# Substitutions in a nanobody against HxsD

The target is the His-Xaa-Ser system protein HxsD, from Gammaproteobacteria.

Target sequence: MHVDKAKKRIAKQVKKGFKGYPQISIEYFGTDASCATVVVVQFTLEEGSEVQEERFASQSDARENETIQTALIKIIDRANAISVIQVPTLTLIK

Starting nanobody, numbered sequentially along its chain: QVQLQESGGGLVQAGGSLRLSCAASERIDRFFFMGWYRQAPGKEREFVATIGALGGTNYADSVKGRFTISRDNAKNTVYLQMNSLKPEDTAVYYCAALEIRYFSADEYWGQGTQVTVSS

Predicted starting complex, target first:
């Protein structure tokens, strides 16, 4: 999937806000606000269940990485995620 | 290459039960989650149930209370117990698995098994 199309799909889901479970939470991390080198995905299948977490690493900005953005779409689609939450800004790490 | 093989489909009368199996050629504990999807003729594929690596489950509203997804890691198999079957449940049922790598996610799909529920 082209990165721009993947990003637009994700942004559309984020705009809808919390609508229930399954829920996916996406957080971007980097040492510099211009480049997200890590994406953390937290996934909750039903209310009260344990959170599943996975990480993607990127040598360049993950927000523009087609492989990572496509992976997020696959997670959303296979999980039948109703809610997509994105932490609004990149989280700085040392 | 991961291979998924569904079995257990067939013809059953309304109100009956079937148990679908999805045997994987690899250990299923490597998958972030596995699930069942179905497609009736002339309709889009729809979500049925999913089970996560940590045991959490989720179901489509249309099957809640009637279907149960489970897994047996020792047998590399995921099951779908389908009770109180209705004609509306008639579809080809597909097993799918999602594996997450450091930089990608990979999807695997079975070939499907036919479930037919007669009135």
């Amino acid at each position: 999937m082209h990165v721009d199309k993947a990003k637009k799909r994700i942004a559309k889901q984020v705009k809808k806000g919390f609508k229930g479970y399954p829920q996916i939470s996406i957080e971007y991390f980097g040492t510099d606000a211009s480049c997200a080198t890590v994406v953390v995905v937290q996934f909750t299948l039903e209310e009260g269940s344990e959170v599943q977490e996975e990480r993607f690493a990127s040598q360049s900005d993950a927000r523009e990485n087609e492989t990572i953005q496509t992976a997020l779409i696959k997670i959303i689609d296979r999980a039948n995620a109703i809610s997509v939450i994105q932490v609004p800004t990149l989280t700085l790490i040392k | 290459q991961v291979q998924l093989q569904e079995s257990g489909g067939g013809l059953v009368q309304a109100g009956g039960s079937l148990r679908l199996s999805c045997a994987a050629s690899e250990r299923i504990d490597r998958f972030f989650f596995m699930g069942w999807y179905r497609q009736a003729p002339g309709k889009e594929r729809e979500f049925v149930a999913t089970i996560g690596a940590l045991g959490g489950t989720n179901y489509a509203d249309s099957v809640k209370g009637r279907f149960t997804i489970s897994r047996d890691n020792a047998k590399n198999t995921v099951y779908l117990q389908m009770n109180s079957l209705k004609p509306e449940d008639t579809a080809v049922y597909y097993c799918a698995a999602l594996e997450i790598r450091y930089f990608s996610a990979d999807e695997y799909w079975g070939q499907g098994t036919q479930v037919t529920v007669s009135s």

Every structure and binding outcome here comes from prediction, and none is measured.

## 1. p.Ser104Leu

Ser104, in the binder's CDR3, only grazes target Phe56, Thr67 and Ala71. For binding to the target, p.Ser104Leu is predicted to be neutral. Leucine grazes the same residues, so its extra hydrophobic surface probably goes unused. The starting design remains the baseline, the best design so far.

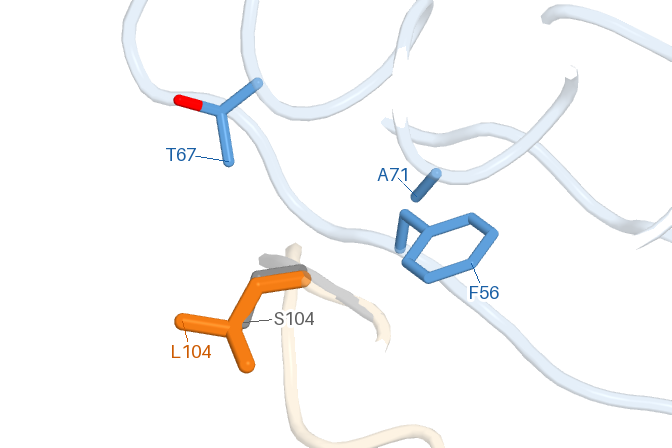
p.Ser104Leu, with the old side chain gray, the new one orange, and target Phe56, Thr67 and Ala71 blue. These views use one predicted model apiece and draw its polar contacts as dashes; the text goes by what most predictions agree on, which may be fewer bonds.

## 2. p.Asn58Asp and p.Asp106Thr

CDR2 Asn58 rests against target Pro22 and Leu45 and hydrogen-bonds to the Leu45 backbone, while CDR3 Asp106 has no consistent partner. Introduced into the baseline, p.Asn58Asp and p.Asp106Thr produce a large loss in predicted binding. The mutant cannot be placed reliably on the target and is dropped. Aspartate lacks asparagine's side-chain hydrogen-bond donor, which may matter, but either substitution could be responsible.

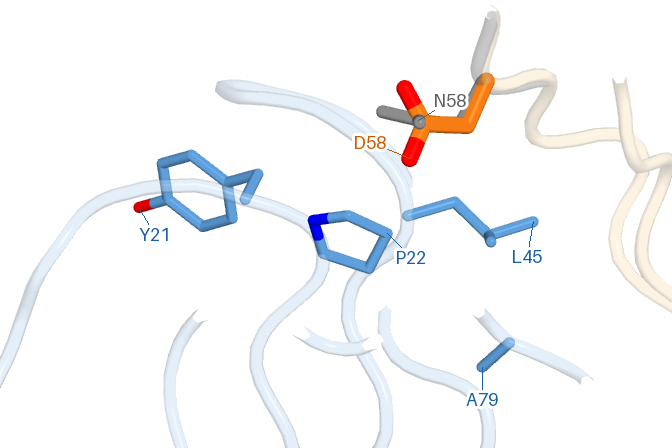
p.Asn58Asp laid onto the earlier design's pose, with target Tyr21, Pro22, Leu45 and Ala79.

## 3. p.Ile100Leu, p.Phe103Leu and p.Glu107Asp

In CDR3, Ile100 lies against target Glu54, Phe56 and Ile75, and Phe103 brushes target Phe56, Ala57, Thr67 and Ile68. Binder Glu107 contacts target Lys74 and forms a salt bridge with Arg78. Assuming the binder acquires all three substitutions, the complex is expected to be more stable.

Leu100 keeps the same partners, Leu103 settles against target Ala57, and Asp107 retains only the salt bridge. Binder Asn58 leaves target Pro22 and gains a hydrogen bond to the Ala79 backbone. The loop may fit better, though no single substitution can be credited. This mutant becomes the baseline.

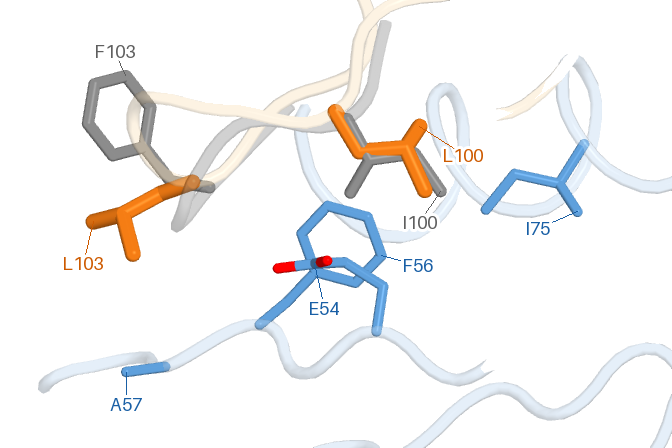
p.Ile100Leu and p.Phe103Leu, with target Glu54, Phe56, Ala57 and Ile75.

## 4. p.Leu103Tyr and p.Asp107Glu

Binder Leu103 touches target Ala57, and binder Asp107 pairs with target Arg78. In the prediction, p.Leu103Tyr with p.Asp107Glu seems to help binding. Tyr103 stays on Ala57, while the restored Glu107 adds packing against target Lys74 and Arg78 to its salt bridge. Binder Ala105 loses its packing against Lys74. Glutamate's longer reach may contribute, although this pair does not isolate it. Both substitutions are carried forward.

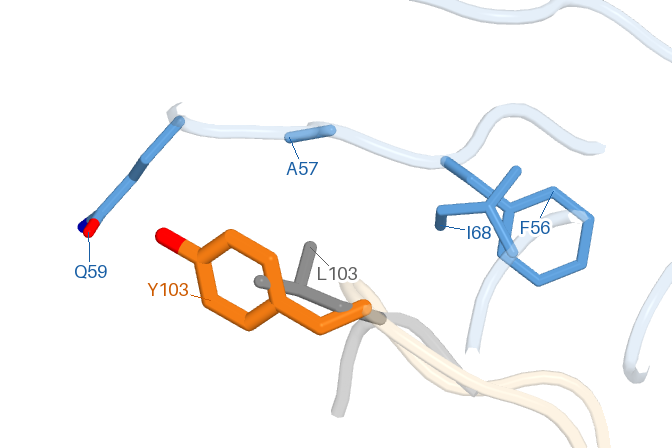
p.Leu103Tyr, with target Phe56, Ala57, Gln59 and Ile68.

## 5. p.Asn58Ser

Binder Asn58 now contacts target Leu45 and hydrogen-bonds to the Ala79 backbone. It seems that p.Asn58Ser, when placed in the baseline, is unfavorable to modelled binding. Serine gives up both interactions and touches target Pro22 instead. Binder Phe33 picks up Leu45, and the backbone of binder Thr57 bonds to target Glu46, apparently without compensating. Serine is probably too short to stand in for the amide, and Asn58 stays.

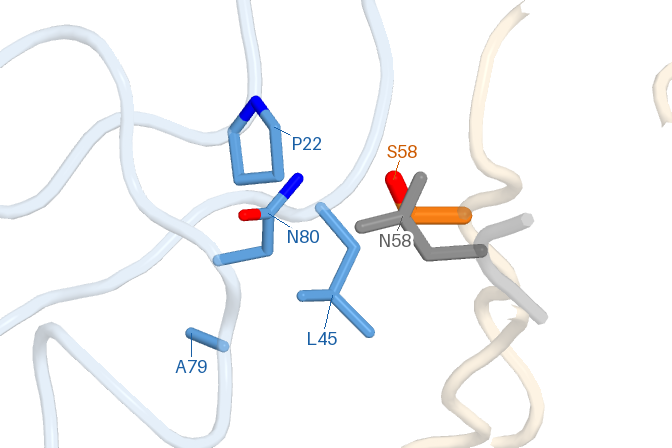
p.Asn58Ser, with target Pro22, Leu45, Ala79 and Asn80.

## 6. p.Tyr102His and p.Tyr103Phe

Both CDR3 tyrosines lean on target Ala57, and Tyr102 also makes a backbone-to-backbone hydrogen bond with it. With p.Tyr102His and p.Tyr103Phe in place, predicted binding is about the same as for the baseline. His102 loses the packing but keeps the bond, and Phe103 still meets Ala57, suggesting that neither hydroxyl is essential. The baseline is unchanged.

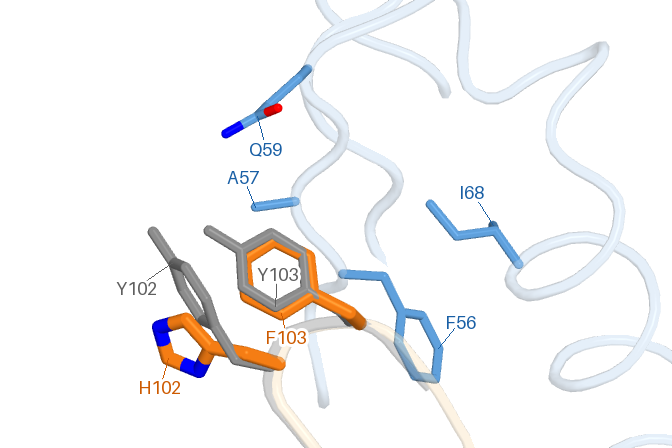
p.Tyr103Phe and p.Tyr102His, with target Phe56, Ala57, Gln59 and Ile68.

## 7. p.Leu98Phe, p.Tyr102Arg and p.Tyr103Phe

CDR3 Leu98 sits against Lys74, Ile75 and Arg78 on a target helix, while binder Tyr102 and Tyr103 engage target Ala57. For binding to the target, these three substitutions are computed to be strongly detrimental.

Phe98 reaches only Arg78, Arg102 has no lasting contact, and Phe103 shifts to target Phe56 and Ile68. Framework Tyr37 loses its packing and a hydrogen bond with Arg78. A bulky ring at 98 may unseat the binder, but the effects cannot be separated. The mutant is set aside.

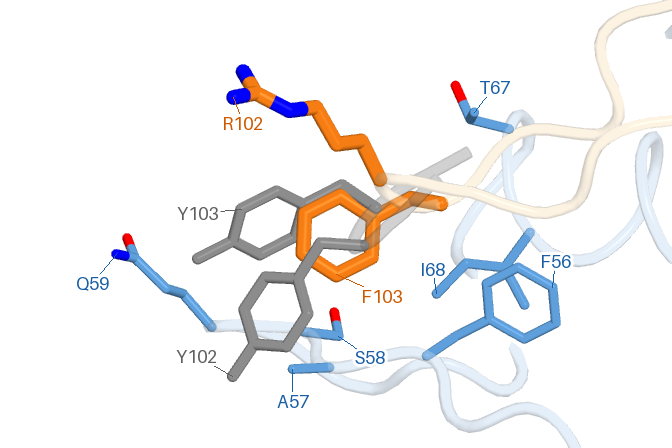
p.Tyr103Phe and p.Tyr102Arg, with target Phe56, Ala57, Ser58, Gln59, Thr67 and Ile68.

## 8. p.Phe32Ser, p.Ala96Gln and p.Leu98Gln

CDR1 Phe32 covers target strand residues Phe43, Gln52 and Glu54, and its backbone bonds to Gln52. In CDR3, Ala96 skims target Arg78 and Leu98 rests on the helix. Introduced into the baseline, the three substitutions produce a steep loss in predicted binding. No dependable binding arrangement emerges, plausibly because polar side chains replace hydrophobic packing on both strands and helix. None is kept.

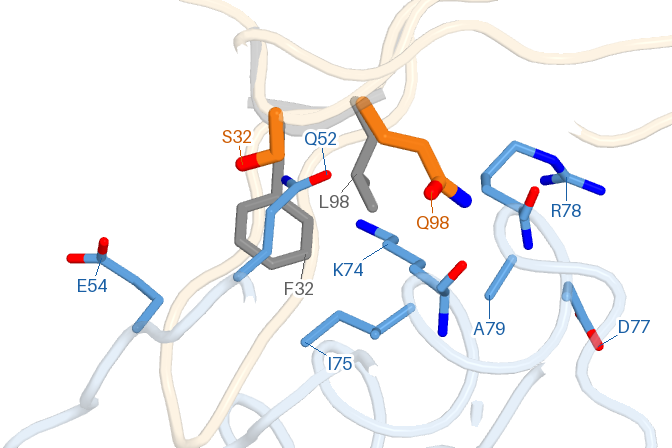
p.Phe32Ser and p.Leu98Gln laid onto the earlier design's pose, with target Gln52, Glu54, Lys74, Ile75 and Arg78.

## 9. p.Ala96Glu and p.Leu98Ala

Binder Ala96 lies at the edge of target Arg78, which binder Leu98 contacts along with Lys74 and Ile75. Assuming the binder acquires p.Ala96Glu and p.Leu98Ala, the complex is expected to be far less stable. Its geometry is too uncertain to assign contacts. Alanine may leave a gap against the helix, or glutamate may fit poorly despite the nearby positive charge. The baseline stands.

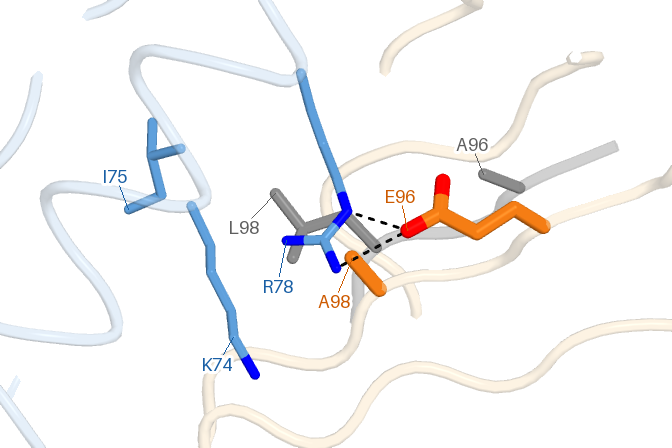
p.Leu98Ala and p.Ala96Glu, with target Lys74, Ile75 and Arg78.

## 10. p.Glu107Thr

Binder Glu107 lies along target Lys74 and Arg78, forming a salt bridge with the latter. In the prediction, p.Glu107Thr seems to hurt binding severely. The mutant has no trustworthy position on the target and is discarded. Short, branched and uncharged, threonine probably offers neither the reach nor the attraction that these basic residues favor.

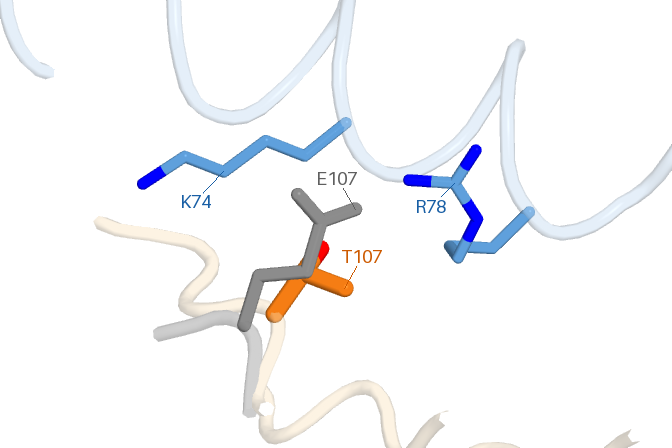
p.Glu107Thr laid onto the earlier design's pose, with target Lys74 and Arg78.

## 11. p.Glu107Gln

The same glutamate, facing target Lys74 and Arg78, now becomes a neutral amide of similar size. It seems that p.Glu107Gln, when placed in the baseline, is highly unfavorable to predicted binding. Again the complex cannot be modelled with confidence. Since glutamine preserves the length, the missing negative charge is the likely cause. Glu107 stays.

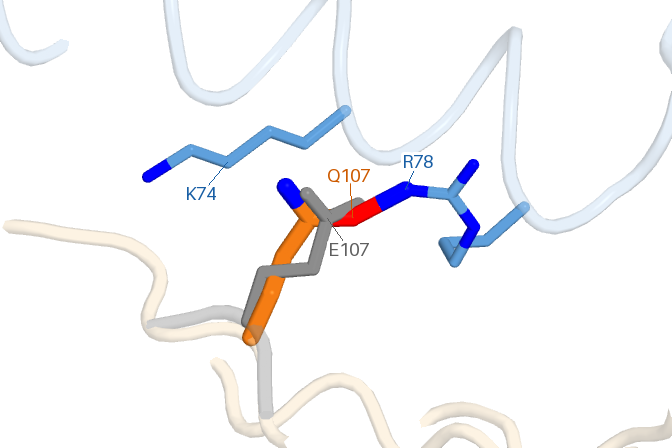
p.Glu107Gln, with target Lys74 and Arg78.

## 12. p.Thr50Asp and p.Arg101Trp

CDR2 Thr50 makes glancing contact with target Arg78, as CDR3 Arg101 does with target Arg55 and Phe56. With p.Thr50Asp and p.Arg101Trp in place, computed binding is much weaker than for the baseline. Both new residues remain marginal, with Asp50 also brushing target Ala79, and binder Tyr37 loses its hydrogen bond to the Arg78 backbone. These small changes do not readily explain so large a loss. Neither substitution is retained.

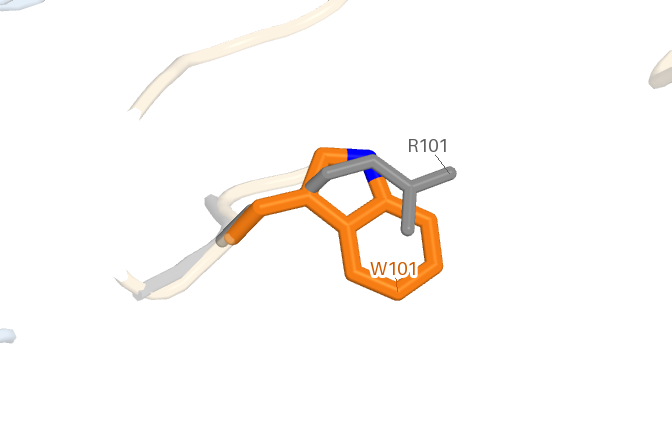
p.Arg101Trp, with no target residue close enough to be drawn.

## 13. p.Tyr102Arg

Binder Tyr102 holds target Ala57 through packing and a hydrogen bond between backbones. For binding to the target, p.Tyr102Arg alone is predicted to be beneficial. Arginine keeps both interactions, so the contacts do not explain the gain. The result does suggest that the loss in mutant 7 arises from the accompanying substitutions or from the combination. Arg102 joins the baseline.

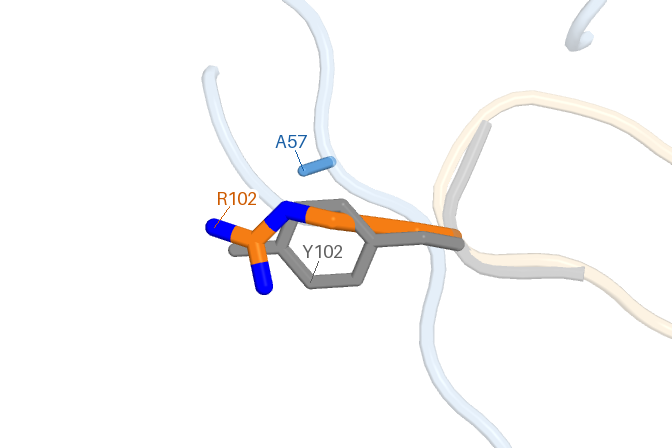
p.Tyr102Arg, with target Ala57.

## 14. p.Leu98Tyr and p.Tyr103Leu

Binder Leu98 nestles among target Lys74, Ile75 and Arg78, and binder Tyr103 meets target Ala57. Introduced into the baseline, p.Leu98Tyr and p.Tyr103Leu produce a large loss in modelled binding.

Tyr98 retains only Arg78, and Leu103 moves to target Phe56 and Ile68. Binder Tyr37 and Arg102 lose hydrogen bonds to Arg78 and Ala57, respectively. The resemblance to mutant 7 suggests that an aromatic ring at 98 displaces the loop, though neither mutant tests it alone. The baseline holds.

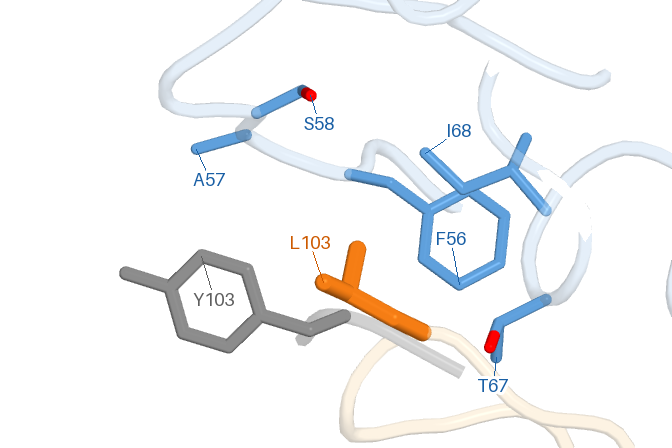
p.Tyr103Leu, with target Phe56, Ala57, Ser58, Thr67 and Ile68.

## 15. p.Phe32Tyr, p.Leu54Arg and p.Tyr103Leu

Binder Phe32 contacts target Phe43, Gln52 and Glu54. CDR2 Leu54 touches target Glu50 and Gln52, and binder Tyr103 touches target Ala57. Assuming the binder acquires these substitutions, the complex is predicted to be much less stable.

Tyr32 and Arg54 add hydrogen bonds to Gln52, and Arg54 forms a salt bridge with Glu50. However, Tyr32 leaves Phe43, Leu103 only skims the target, and binder Arg102 lets go of Ala57. The new polar contacts apparently cannot repay those losses, and the mutant is dropped.

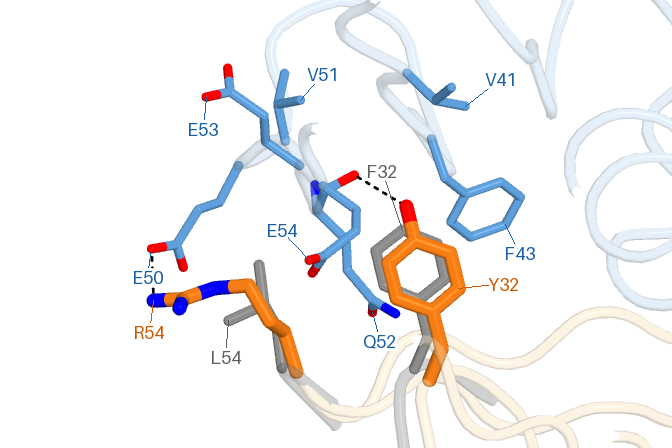
p.Phe32Tyr and p.Leu54Arg, with target residues including Phe43, Glu50, Gln52 and Glu54.

## 16. p.Glu107Asp

Binder Glu107, the partner of target Lys74 and Arg78, is shortened by one carbon while keeping its charge. In the prediction, p.Glu107Asp seems to hurt binding. Aspartate keeps the salt bridge and the Lys74 contact but no longer lies along Arg78, and binder Tyr37 loses its hydrogen bonds to that arginine. Length therefore appears to matter alongside charge, and mutant 3 probably improves despite this substitution. Glu107 is retained.

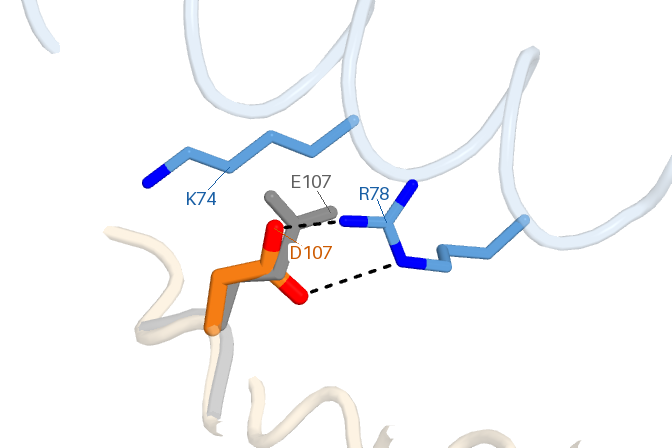
p.Glu107Asp, with target Lys74 and Arg78.

## The resulting design

The best design is mutant 13, which differs from the start by p.Ile100Leu, p.Tyr102Arg and p.Phe103Tyr. It is predicted to bind far better than the start, with a confidently modelled interface.

Final sequence: QVQLQESGGGLVQAGGSLRLSCAASERIDRFFFMGWYRQAPGKEREFVATIGALGGTNYADSVKGRFTISRDNAKNTVYLQMNSLKPEDTAVYYCAALELRRYSADEYWGQGTQVTVSS

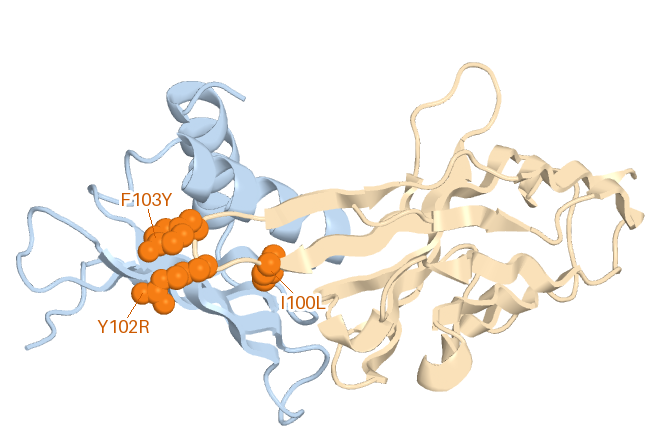
The whole final complex, with the target pale blue, the binder pale orange and the side chains that differ from the start as orange spheres.

## What this target wants from a binder

The predictions favor a binder that grips the target helix around Lys74, Ile75 and Arg78. Binder position 107 needs a negative charge, preferably with glutamate's reach, and neutral replacements cost much more than aspartate does. Leucine suits position 98: every mutant with a smaller, polar or aromatic residue there fares far worse, although each carries other substitutions. Framework Tyr37 and Trp109, never varied, also contact Arg78.

Along the target strands, the favored design places Leu100 against target Phe56 and bonds the backbone of Arg102 to target Ala57. Arginine is the only gain shown by a single substitution, while position 103 appears to accept either tyrosine or phenylalanine. The predictions also favor keeping the amide of binder Asn58 near target Leu45 and Ala79 and, less directly, the nonpolar ring of binder Phe32 against target Phe43.

They offer no reward for leucine at peripheral position 104, and they disfavor combining Asp50 with Trp101 in the binder. They also warn against trading established packing and backbone hydrogen bonds for new polar contacts.